Student: Which surface of the target, protein N-terminal asparagine amidohydrolase, does this 72-residue minibinder cover?

Target: MPLLIDSRRVDVSLPVGRILQTSPQLEERARNLTSQPTQVVGASGFLYVQQRELAATTPGDSLISILGSEDATTCHILVLRHTGSGATCLAHCDGSDSESEIAAIMQAVKSLTKTTEGRLELHMVGGFNDQRQLSLKLSRQLLKAFHKQVEDVHLVTFCVTDINNKKENGIHLPIIYGIAVNVKTGEISKAKFPDRQPDEDLRSAYILTGGSMVNIYDAEKEQLNIGPYSWLPFPNIDFWLIQDDKQILDSFSTSPQAEPPDFAQHMKSSLKYLKDNPHPEVSVFPKGKPRSYKKKADGQWERIKN

Starting binder: SMSIEDMKKELKPRYKEAKKGLEELLAKVKKKGASSKKKIEEIKDEIEFLEDHGSNIIDLIRGEVKLKELLQ

Co-folded model of the target and the binder:
């Protein structure tokens, strides 16, 4: 069954701007999201989702009620929610394996849904008018992957590419904002996330070594699981650690001018993590077990012994 | 001691080798016929990703890792 807008099949061959124009309701939801003030999401009840991660849970989760992600430039943040069960998945996709990523998102929501009442609702946010049109290409790949699903998927938020674009001195730049979903209500909001714990550098280091999309949250156990990961040694780490921010941006980003201000700092922190942990199966994941956490009422993560 | 220019010299042949490996794998899988439709699409998507992003070192490594996975 297909991707739907207003319960009608979407023609995924249409230009992205034309898809939005087919529905006044879709346009209104896009304007409402992009025009709202940015909320600051604190640590309480919150799980941050990084690039190539997904997390899913239900309104019955006693520990996590908000999922969120930020720093999408050409990437897309996706929220898939089943309205009958309230099962909600948030993912941060970069197009590195779009069909497998969408299959994982669909399975995460389906595995948490036991009712046949309700529908699957999709929210897509990200991308801008980058010169090489990589954002547009990703938007189309994601739409096609959802259109191929057996289940009906209703597109209800579509804030991609042009709507997130500004021009400065003839150069296209992204309007960067984060997305939070309230798992209890399904409400999507503009947000930013000062707290991105735990294991931020470890999770980013996995991406630097070519890691694929991972599901980081076990909703049955109400437990965050990071890893276990393994990776090959990263070449020339010491060379990169001594480079200035411009060189890091130019070598590590497809869109250097579009990255957030702390991109190079975060990249070097992740490289240092790789340098300190060339064999994570020994130093980080002894006995092949993930680093597992439960969210505390005060917003901190409590490490669980495996 | 190694300059940015020296580093770029080392990365260019890696890009070419990864892309060539994927293109050769694609040609090989296409000869096996329609039963490989999903794998053909996966390899095409990987070549396109590498062409789009492979100038940055993170995505080049991603492409090299994916090629190794597809060859097994």
């Amino acid at each position: 069954m297909p991707l739907l807008i207003d319960s009608r099949r979407v023609d995924v061959s249409l230009p992205v701007g034309r898809i939005l124009q087919t529905s006044p309701q879709l346009e209104e939801r896009a304007r409402n999201l992009t025009s709202q003030p940015t909320q600051v999401v604190g640590a309480s009840g919150f799980l941050y989702v990084q690039q190539r991660e997904l997390a899913a849970t239900t309104p019955g989760d006693s520990l996590i009620s908000i999922l969120g992600s930020e720093d999408a430039t050409t990437c897309h943040i996706l929220v898939l929610r089943h309205t009958g069960s309230g099962a909600t998945c948030l993912a941060h996709c970069d197009g590195s394996d779009s069909e497998s990523e969408i299959a994982a998102i669909m399975q995460a929501v389906k595995s948490l849904t036991k009712t046949t009442e309700g529908r699957l609702e999709l929210h897509m946010v990200g991308g801008f008018n980058d010169q090489r049109q990589l954002s547009l290409k990703l938007s189309r790949q994601l739409l096609k992957a959802f259109h191929k699903q057996v289940e009906d998927v209703h597109l209800v938020t579509f804030c991609v590419t042009d709507i997130n674009n500004k021009k400065e001195n003839g150069i296209h730049l992204p309007i960067i904002y984060g997305i939070a979903v309230n798992v209890k209500t399904g409400e999507i909001s503009k947000a930013k996330f000062p707290d991105r714990q735990p294991d931020e550098d470890l999770r980013s280091a996995y991406i630097l070594t070519g890691g694929s999309m991972v599901n980081i949250y076990d909703a049955e156990k109400e437990q965050l699981n990071i890893g276990p990961y393994s990776w090959l040694p990263f070449p020339n780490i010491d060379f990169w650690l001594i480079q200035d921010d411009k060189q890091i941006l130019d070598s590590f980003s497809t869109s250097p001018q579009a990255e957030p201000p702390d991109f190079a700092q975060h990249m070097k922190s992740s490289l240092k993590y790789l340098k300190d942990n060339p064999h994570p199966e020994v130093s980080v994941f002894p006995k092949g077990k993930p680093r597992s956490y439960k969210k505390k009422a005060d917003g901190q993560w409590e490490r669980i012994k495996n | 001691s190694m300059s940015i220019e020296d580093m770029k010299k080392e990365l260019k042949p890696r890009y070419k080798e990864a892309k060539k490996g994927l293109e050769e794998l694609l040609a090989k899988v296409k000869k096996k016929g329609a039963s490989s439709k999903k794998k053909i699409e996966e390899i095409k998507d990987e070549i396109e990703f590498l062409e789009d992003h492979g100038s940055n070192i993170i995505d080049l490594i991603r492409g090299e890792v994916k090629l190794k996975e597809l060859l097994q």

Tutor: The binder's first helix and the start of its third cover a hydrophobic patch formed by the target's Leu208, Phe234, Phe239, Trp240 and Phe252. Its second helix and the rest of its third reach a more polar area around the target's Arg52, Ser96, Asp97 and Lys137. All structures and binding changes here are computed, not measured. Each candidate carries mutations in the binder and is compared with the incumbent, the best design so far.

Student: I can only afford candidates that improve binding. Does Ser1Gly with Ile58Val and Asp59Tyr qualify?

Tutor: It does; predicted binding rises sharply, making this the incumbent. Val58 keeps isoleucine's contacts with the target's Leu208 and Phe252 and adds Met267. Tyr59 gives up a salt bridge to the target's Arg52 and only grazes that area, while position 1 has no steady contact either way. The first helix also gains contacts, so the binder may seat better overall, but no single mutation can take the credit.

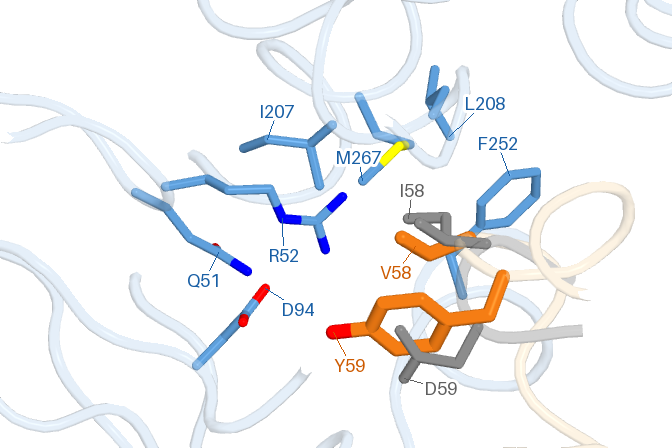
Ile58Val and Asp59Tyr near the target's Arg52, Leu208, Phe252 and Met267, with old side chains gray, new ones orange and target residues blue. Here and below, any dashes link polar atoms that lie close in one sampled model; the discussion ignores those that don't recur across predictions.

Student: With Lys12Glu and Phe49Asn, would binding suffer?

Tutor: Yes, it is predicted to suffer. Position 12 has no steady contact before or after. In the second helix, Phe49 lies against the target's Gly95 and Ser96, whereas asparagine hydrogen-bonds to the Ser96 backbone. One polar bond may be poor compensation for a broad ring.

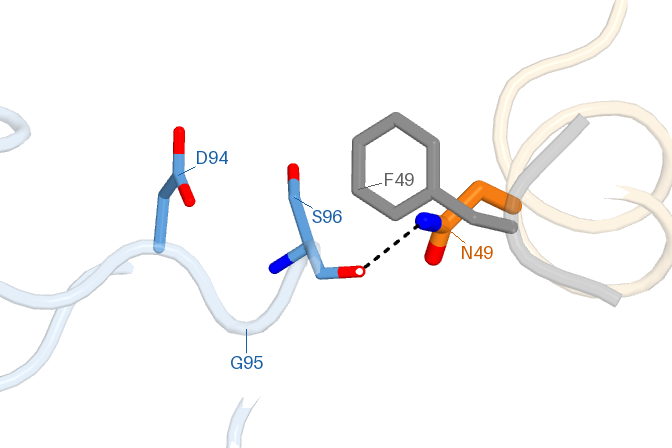
Phe49Asn beside the target's Asp94, Gly95 and Ser96.

Student: Is Ile61Thr with Arg62Phe favourable or unfavourable?

Tutor: Strongly unfavourable, by prediction. In the third helix, Arg62 hydrogen-bonds to the target's Ser96; phenylalanine cannot, and turns toward Leu208, Thr209 and Phe234. Position 61 trades the target's Thr209 and Phe234 for Pro235. Either the lost bonds or this rearrangement could be responsible.

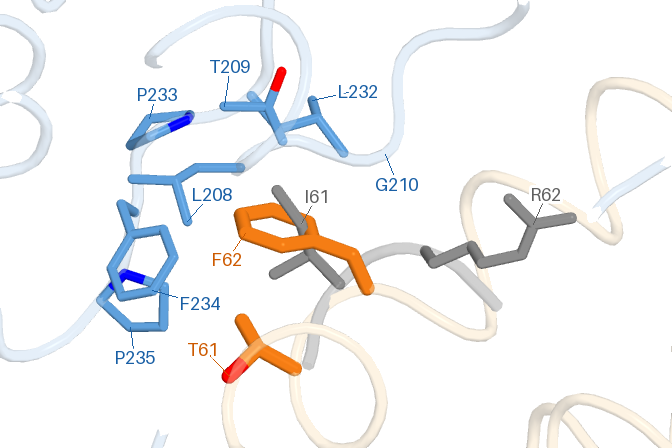
Arg62Phe and Ile61Thr among the target's Leu208, Thr209, Phe234 and Pro235.

Student: Are Glu46Tyr, Arg62Phe and Lys66Arg together predicted to strengthen or weaken binding?

Tutor: Predicted to weaken it. Tyr46 gains a hydrogen bond to the target's Asp97, and Arg66 adds bonds to the Gly210 and Gly211 backbones, though it nears the like-charged Arg52. Phe62 touches the target's Ser96 without bonding to it, a loss those gains may not cover.

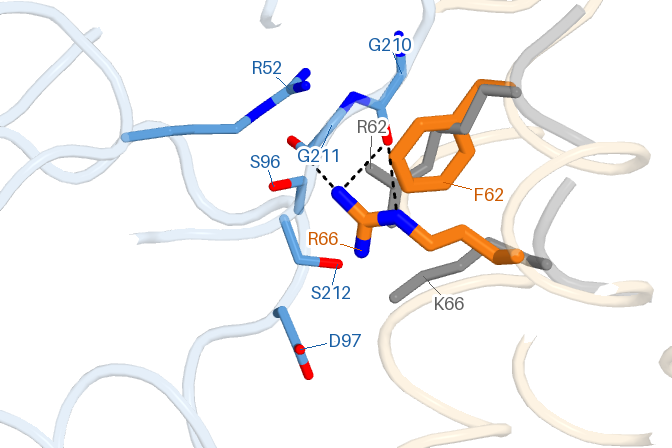
Lys66Arg and Arg62Phe near the target's Arg52, Ser96, Gly210 and Gly211.

Student: Do Phe49Asn, Ile57Val and Lys68Arg leave affinity intact?

Tutor: No, predicted affinity drops. Asn49 only brushes the target's Gly95 and Ser96. Val57, opening the third helix, keeps a backbone hydrogen bond to the target's Ser251 but loses Phe234. Arg68 sits more firmly against the target's Leu232, apparently too little to offset two smaller side chains.

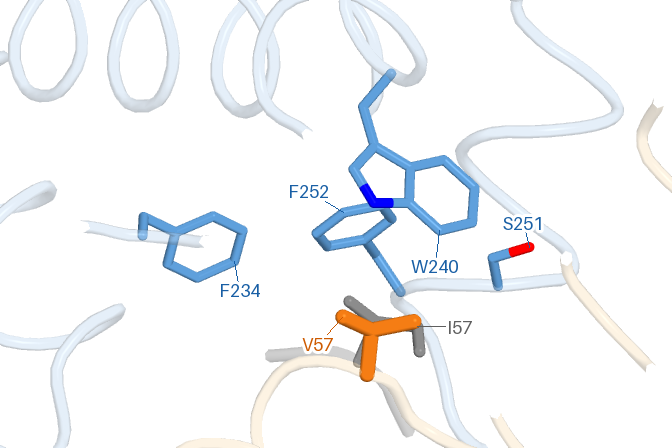
Ile57Val among the target's Phe234, Trp240, Ser251 and Phe252.

Student: Is the combination of Ile4Met, Arg62Phe and Lys66Arg expected to enhance or reduce affinity?

Tutor: Expected to reduce it. Met4, in the first helix, adds contact with the target's Trp240. But Phe62 forfeits the hydrogen bonds to the target's Ser96, and Arg66 loses lysine's bond to Ser212. This polar stretch seems to need hydrogen-bond donors.

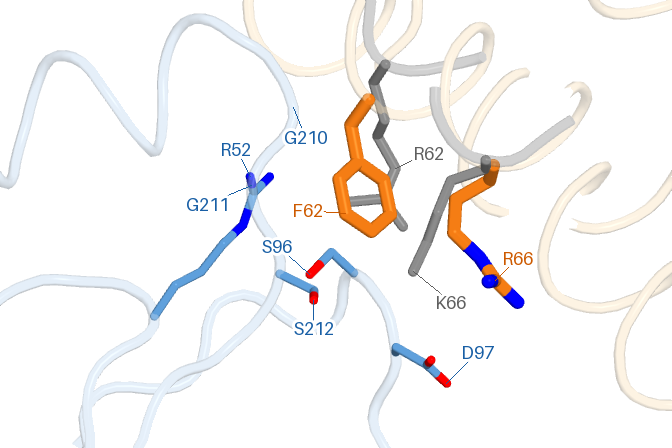
Arg62Phe and Lys66Arg near the target's Ser96, Gly210 and Ser212.

Student: Would Phe49Ala with Ile61Arg and Glu69Asp earn a place in my budget?

Tutor: No; computed binding goes down. Ala49 loses the ring's contacts with the target's Gly95 and Ser96, and Asp69 loses a faint touch on Ser212. Arg61 bonds to the target's Pro233 backbone but leaves Thr209. The vacated space at 49 is one plausible cause.

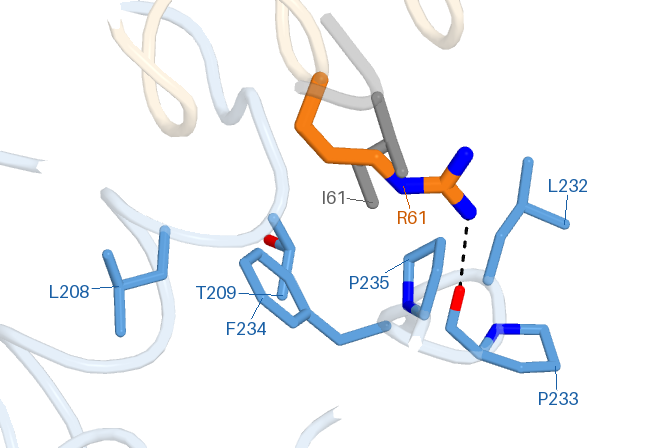
Ile61Arg beside the target's Thr209, Pro233, Phe234 and Pro235.

Student: If His53Leu, Asn56Asp and Arg62Thr were made, would binding suffer?

Tutor: Yes, severely in the prediction. The binder cannot be placed reliably, so its new contacts are unknown. In the incumbent, His53 skims the target's Arg132 and Leu134, the loop residue Asn56 bonds to the Phe252 backbone, and Arg62 bonds to Ser96. Disturbing two polar anchors at once may be too much.

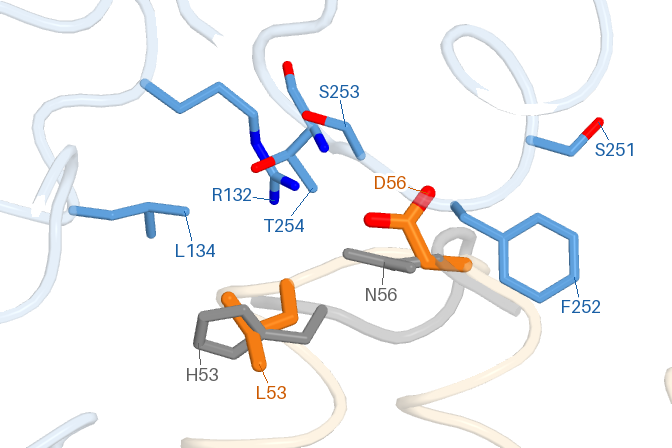
Asn56Asp and His53Leu, laid onto the incumbent's pose, near the target's Arg132, Leu134 and Phe252.

Student: State whether Asn56Tyr with Glu69Lys is favourable or unfavourable.

Tutor: The prediction is very unfavourable. Tyr56 reaches the target's Arg132 but abandons the hydrogen bond to the Phe252 backbone. Position 69 scarcely meets the target with either charge. I infer that asparagine's compact amide fits this turn better than a bulky ring.

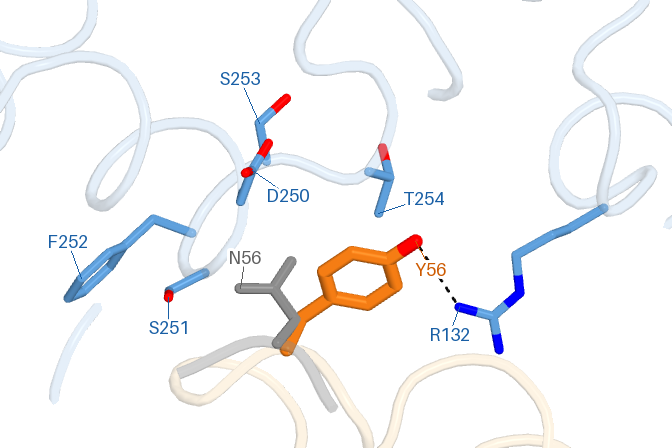
Asn56Tyr near the target's Arg132, Phe252, Ser253 and Thr254.

Student: Should Ile4Met with Lys68Arg strengthen or weaken binding?

Tutor: Neither; predicted binding stays about the same, and the incumbent stands. Met4 adds the target's Trp240 to isoleucine's Phe239, Gln243 and Gln247, while position 68 still only grazes Leu232. Gains and losses elsewhere may cancel.

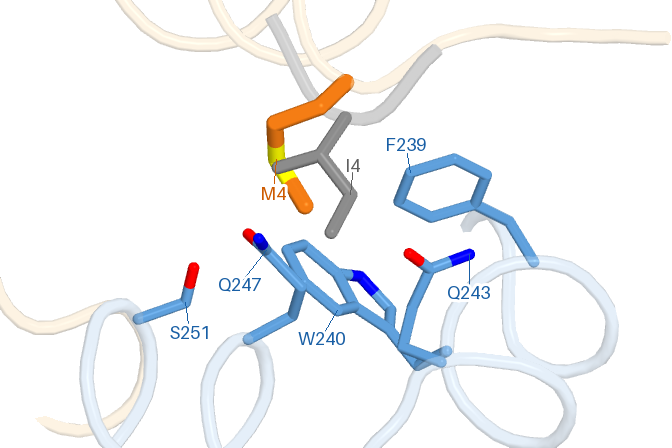
Ile4Met against the target's Phe239, Trp240, Gln243 and Gln247.

Student: Does affinity survive Ile57Pro with Arg62Tyr?

Tutor: No, modelled affinity falls steeply. Pro57 still meets the target's Trp240 and Phe252, but loses Phe234 and the backbone hydrogen bond to Ser251. Tyr62 keeps a bond to the target's Ser96 backbone. Proline has no backbone NH to donate, making it the likelier culprit.

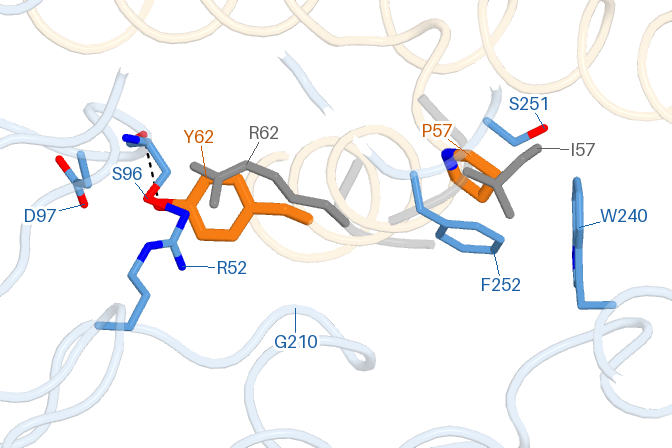
Arg62Tyr and Ile57Pro with the target's Ser96, Trp240, Ser251 and Phe252.

Student: Are Ile57Pro, Arg62Tyr and Lys68Arg together expected to be enhancing or reducing?

Tutor: Expected to be strongly reducing. Arg68 rests against the target's Leu232, but positions 57 and 62 behave as before. That extra contact does not appear to replace the missing bond to the target's Ser251.

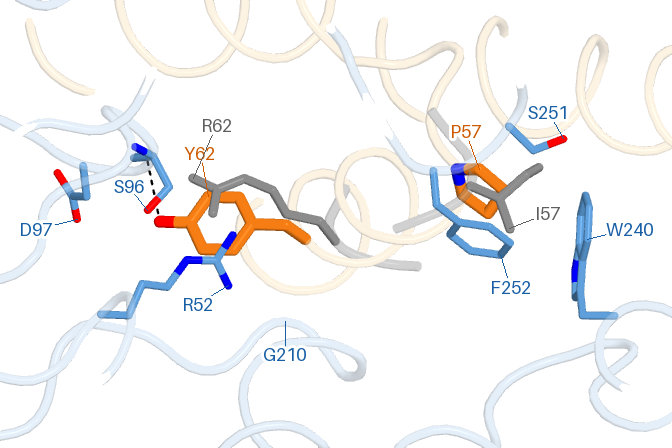
Arg62Tyr and Ile57Pro near the target's Arg52, Ser96, Ser251 and Phe252.

Student: Does Ser3Phe with Met7Trp qualify as an improvement?

Tutor: It doesn't; predicted binding drops sharply. Phe3 shifts from a light touch on the target's Phe239 to Gln243. Trp7 keeps methionine's contacts with the target's Phe239 and Trp240, but trades Asn236 for a bond to Ser251. The binder's Ile4 loses Phe239 and Gln243, suggesting that the rings crowd the first helix out of position.

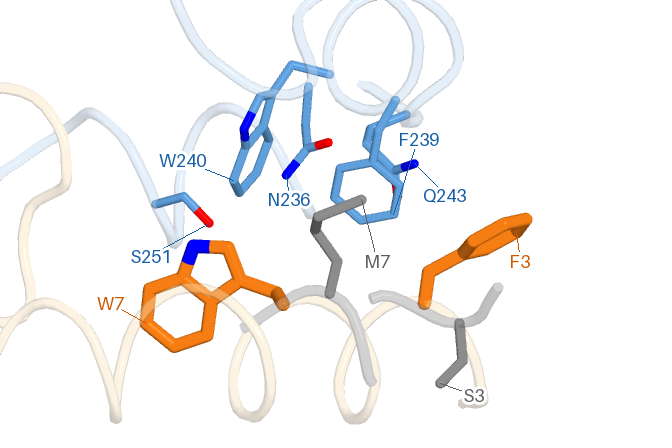
Met7Trp and Ser3Phe near the target's Phe239, Trp240, Gln243 and Ser251.

Student: Would Ile4Met with Ile61Thr hurt binding?

Tutor: No, predicted binding improves, and this becomes the incumbent. Met4 exchanges the target's Gln243 for Trp240, a good partner for a flexible hydrophobic chain. Thr61 keeps the target's Thr209 and releases Phe234. The binder's Glu10 and Tyr59 gain hydrogen bonds to the target's Asn236 and Gln51, respectively. Similar gains appear in the neutral Ile4Met and Lys68Arg candidate, so the contacts don't fully explain the improvement.

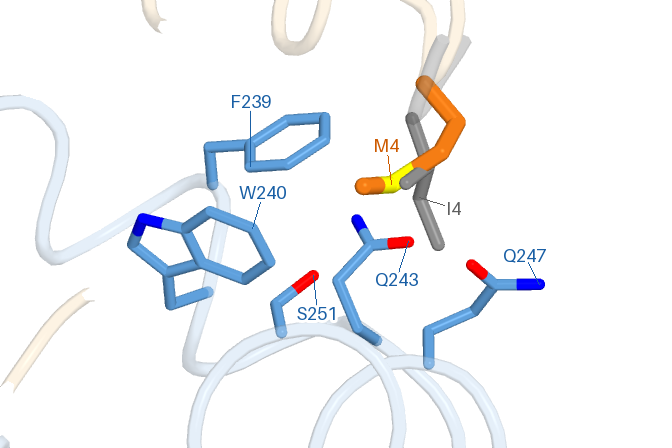
Ile4Met beside the target's Phe239, Trp240 and Gln247.

Student: Is Glu10Ile with Glu42Lys favourable or unfavourable?

Tutor: Markedly unfavourable in the model. Lys42 turns a like-charge encounter with the target's Asp97 into a salt bridge, which ought to help. Ile10, however, loses the hydrogen bond to the target's Asn236, and the binder's Arg62 loses contact with Arg52 and Ser212. Those losses may matter, though they hardly explain so large a fall.

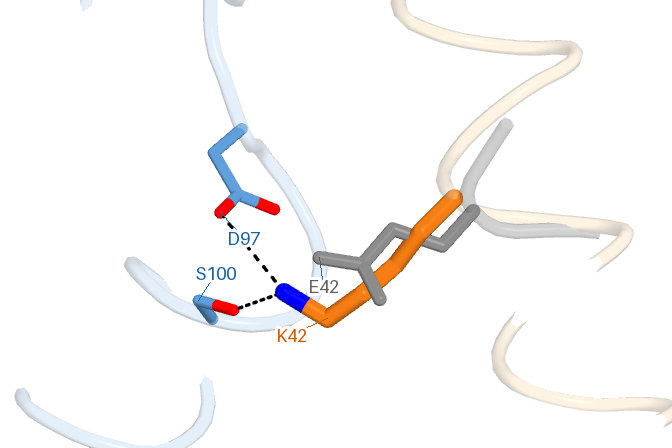
Glu42Lys near the target's Asp97 and Ser100.

Student: Are Ile57Val, Arg62Phe and Lys68Arg predicted to strengthen or weaken binding?

Tutor: Predicted to weaken it. Val57 again loses the target's Phe234, and position 68 stays on Leu232. In this incumbent, Arg62 bonds to the target's Gly210 backbone; phenylalanine gains Ile207 but loses that bond. Relieving the like-charge pairing with the target's Arg52 seems insufficient compensation.

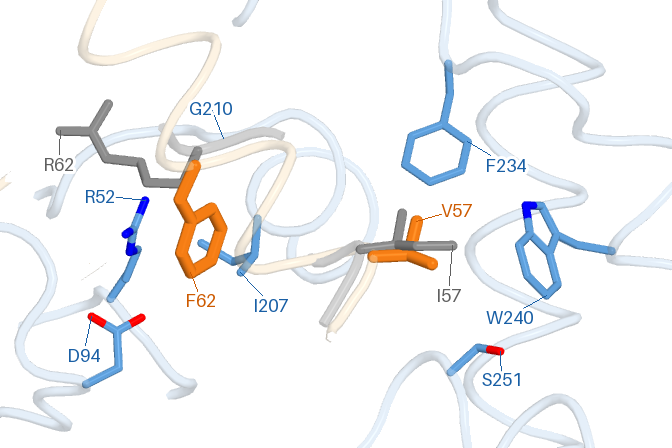
Arg62Phe and Ile57Val with the target's Arg52, Ile207, Gly210 and Phe234.

Student: Do Ile40Ala, Phe49Asn and Arg62Phe leave affinity intact?

Tutor: No, computed affinity drops. Position 40 has no steady contact either way. Asn49 withdraws from the target's Gly95 and Ser96, Phe62 loses the Gly210 bond, and the binder's Lys66 loses its salt bridge to Asp97. The grip on the polar area appears to loosen.

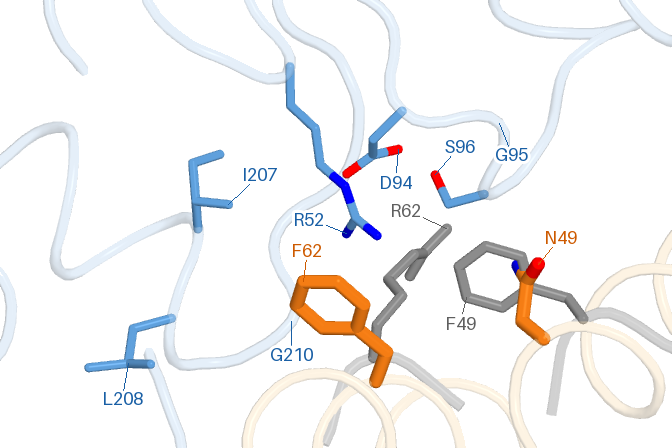
Arg62Phe and Phe49Asn near the target's Arg52, Gly95, Ser96 and Gly210.

Student: Which design comes out best?

Tutor: The one carrying Ser1Gly, Ile4Met, Ile58Val, Asp59Tyr and Ile61Thr. Its interface is modelled with confidence, and it is predicted to bind far better than the start.

Final binder: GMSMEDMKKELKPRYKEAKKGLEELLAKVKKKGASSKKKIEEIKDEIEFLEDHGSNIVYLTRGEVKLKELLQ

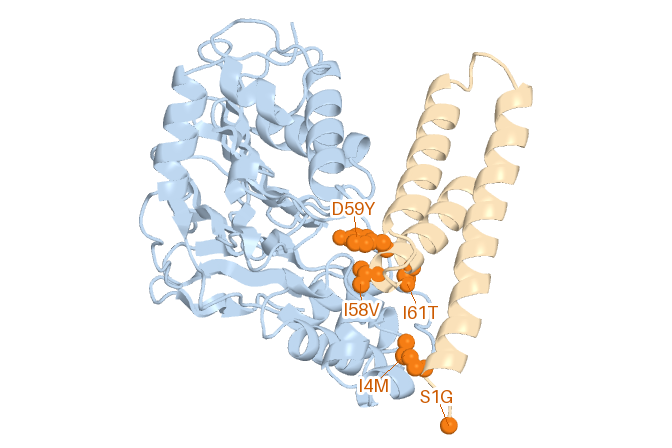
The final complex, with the target pale blue, the binder pale orange and side chains that differ from the start as orange spheres.

Student: What does this target want from a binder?

Tutor: The predictions favor aliphatic side chains on its hydrophobic patch: the binder's Met4 and Met7 against the target's Phe239 and Trp240, Ile57 reaching Phe234 while its backbone bonds to Ser251, and Val58 against Leu208 and Phe252. The small Thr61 suffices beside the target's Thr209.

Around that core, they favor the binder's Phe49 ring over the target's Gly95 and Ser96, plus well-placed hydrogen-bonding groups: Asn56 to the target's Phe252 backbone, Arg62 to Ser96 or Gly210, Tyr59 to Gln51 and Glu10 to Asn236. The best design also keeps salt bridges from its Glu48 and Asp52 to the target's Lys137, and from its Lys66 to Asp97.

They disfavor candidates with proline or valine at 57, small residues at 49, rings at 3 and 7, or replacements for Asn56 or Arg62. Because the mutations always come in groups, these are recurring patterns or inferences, not isolated effects.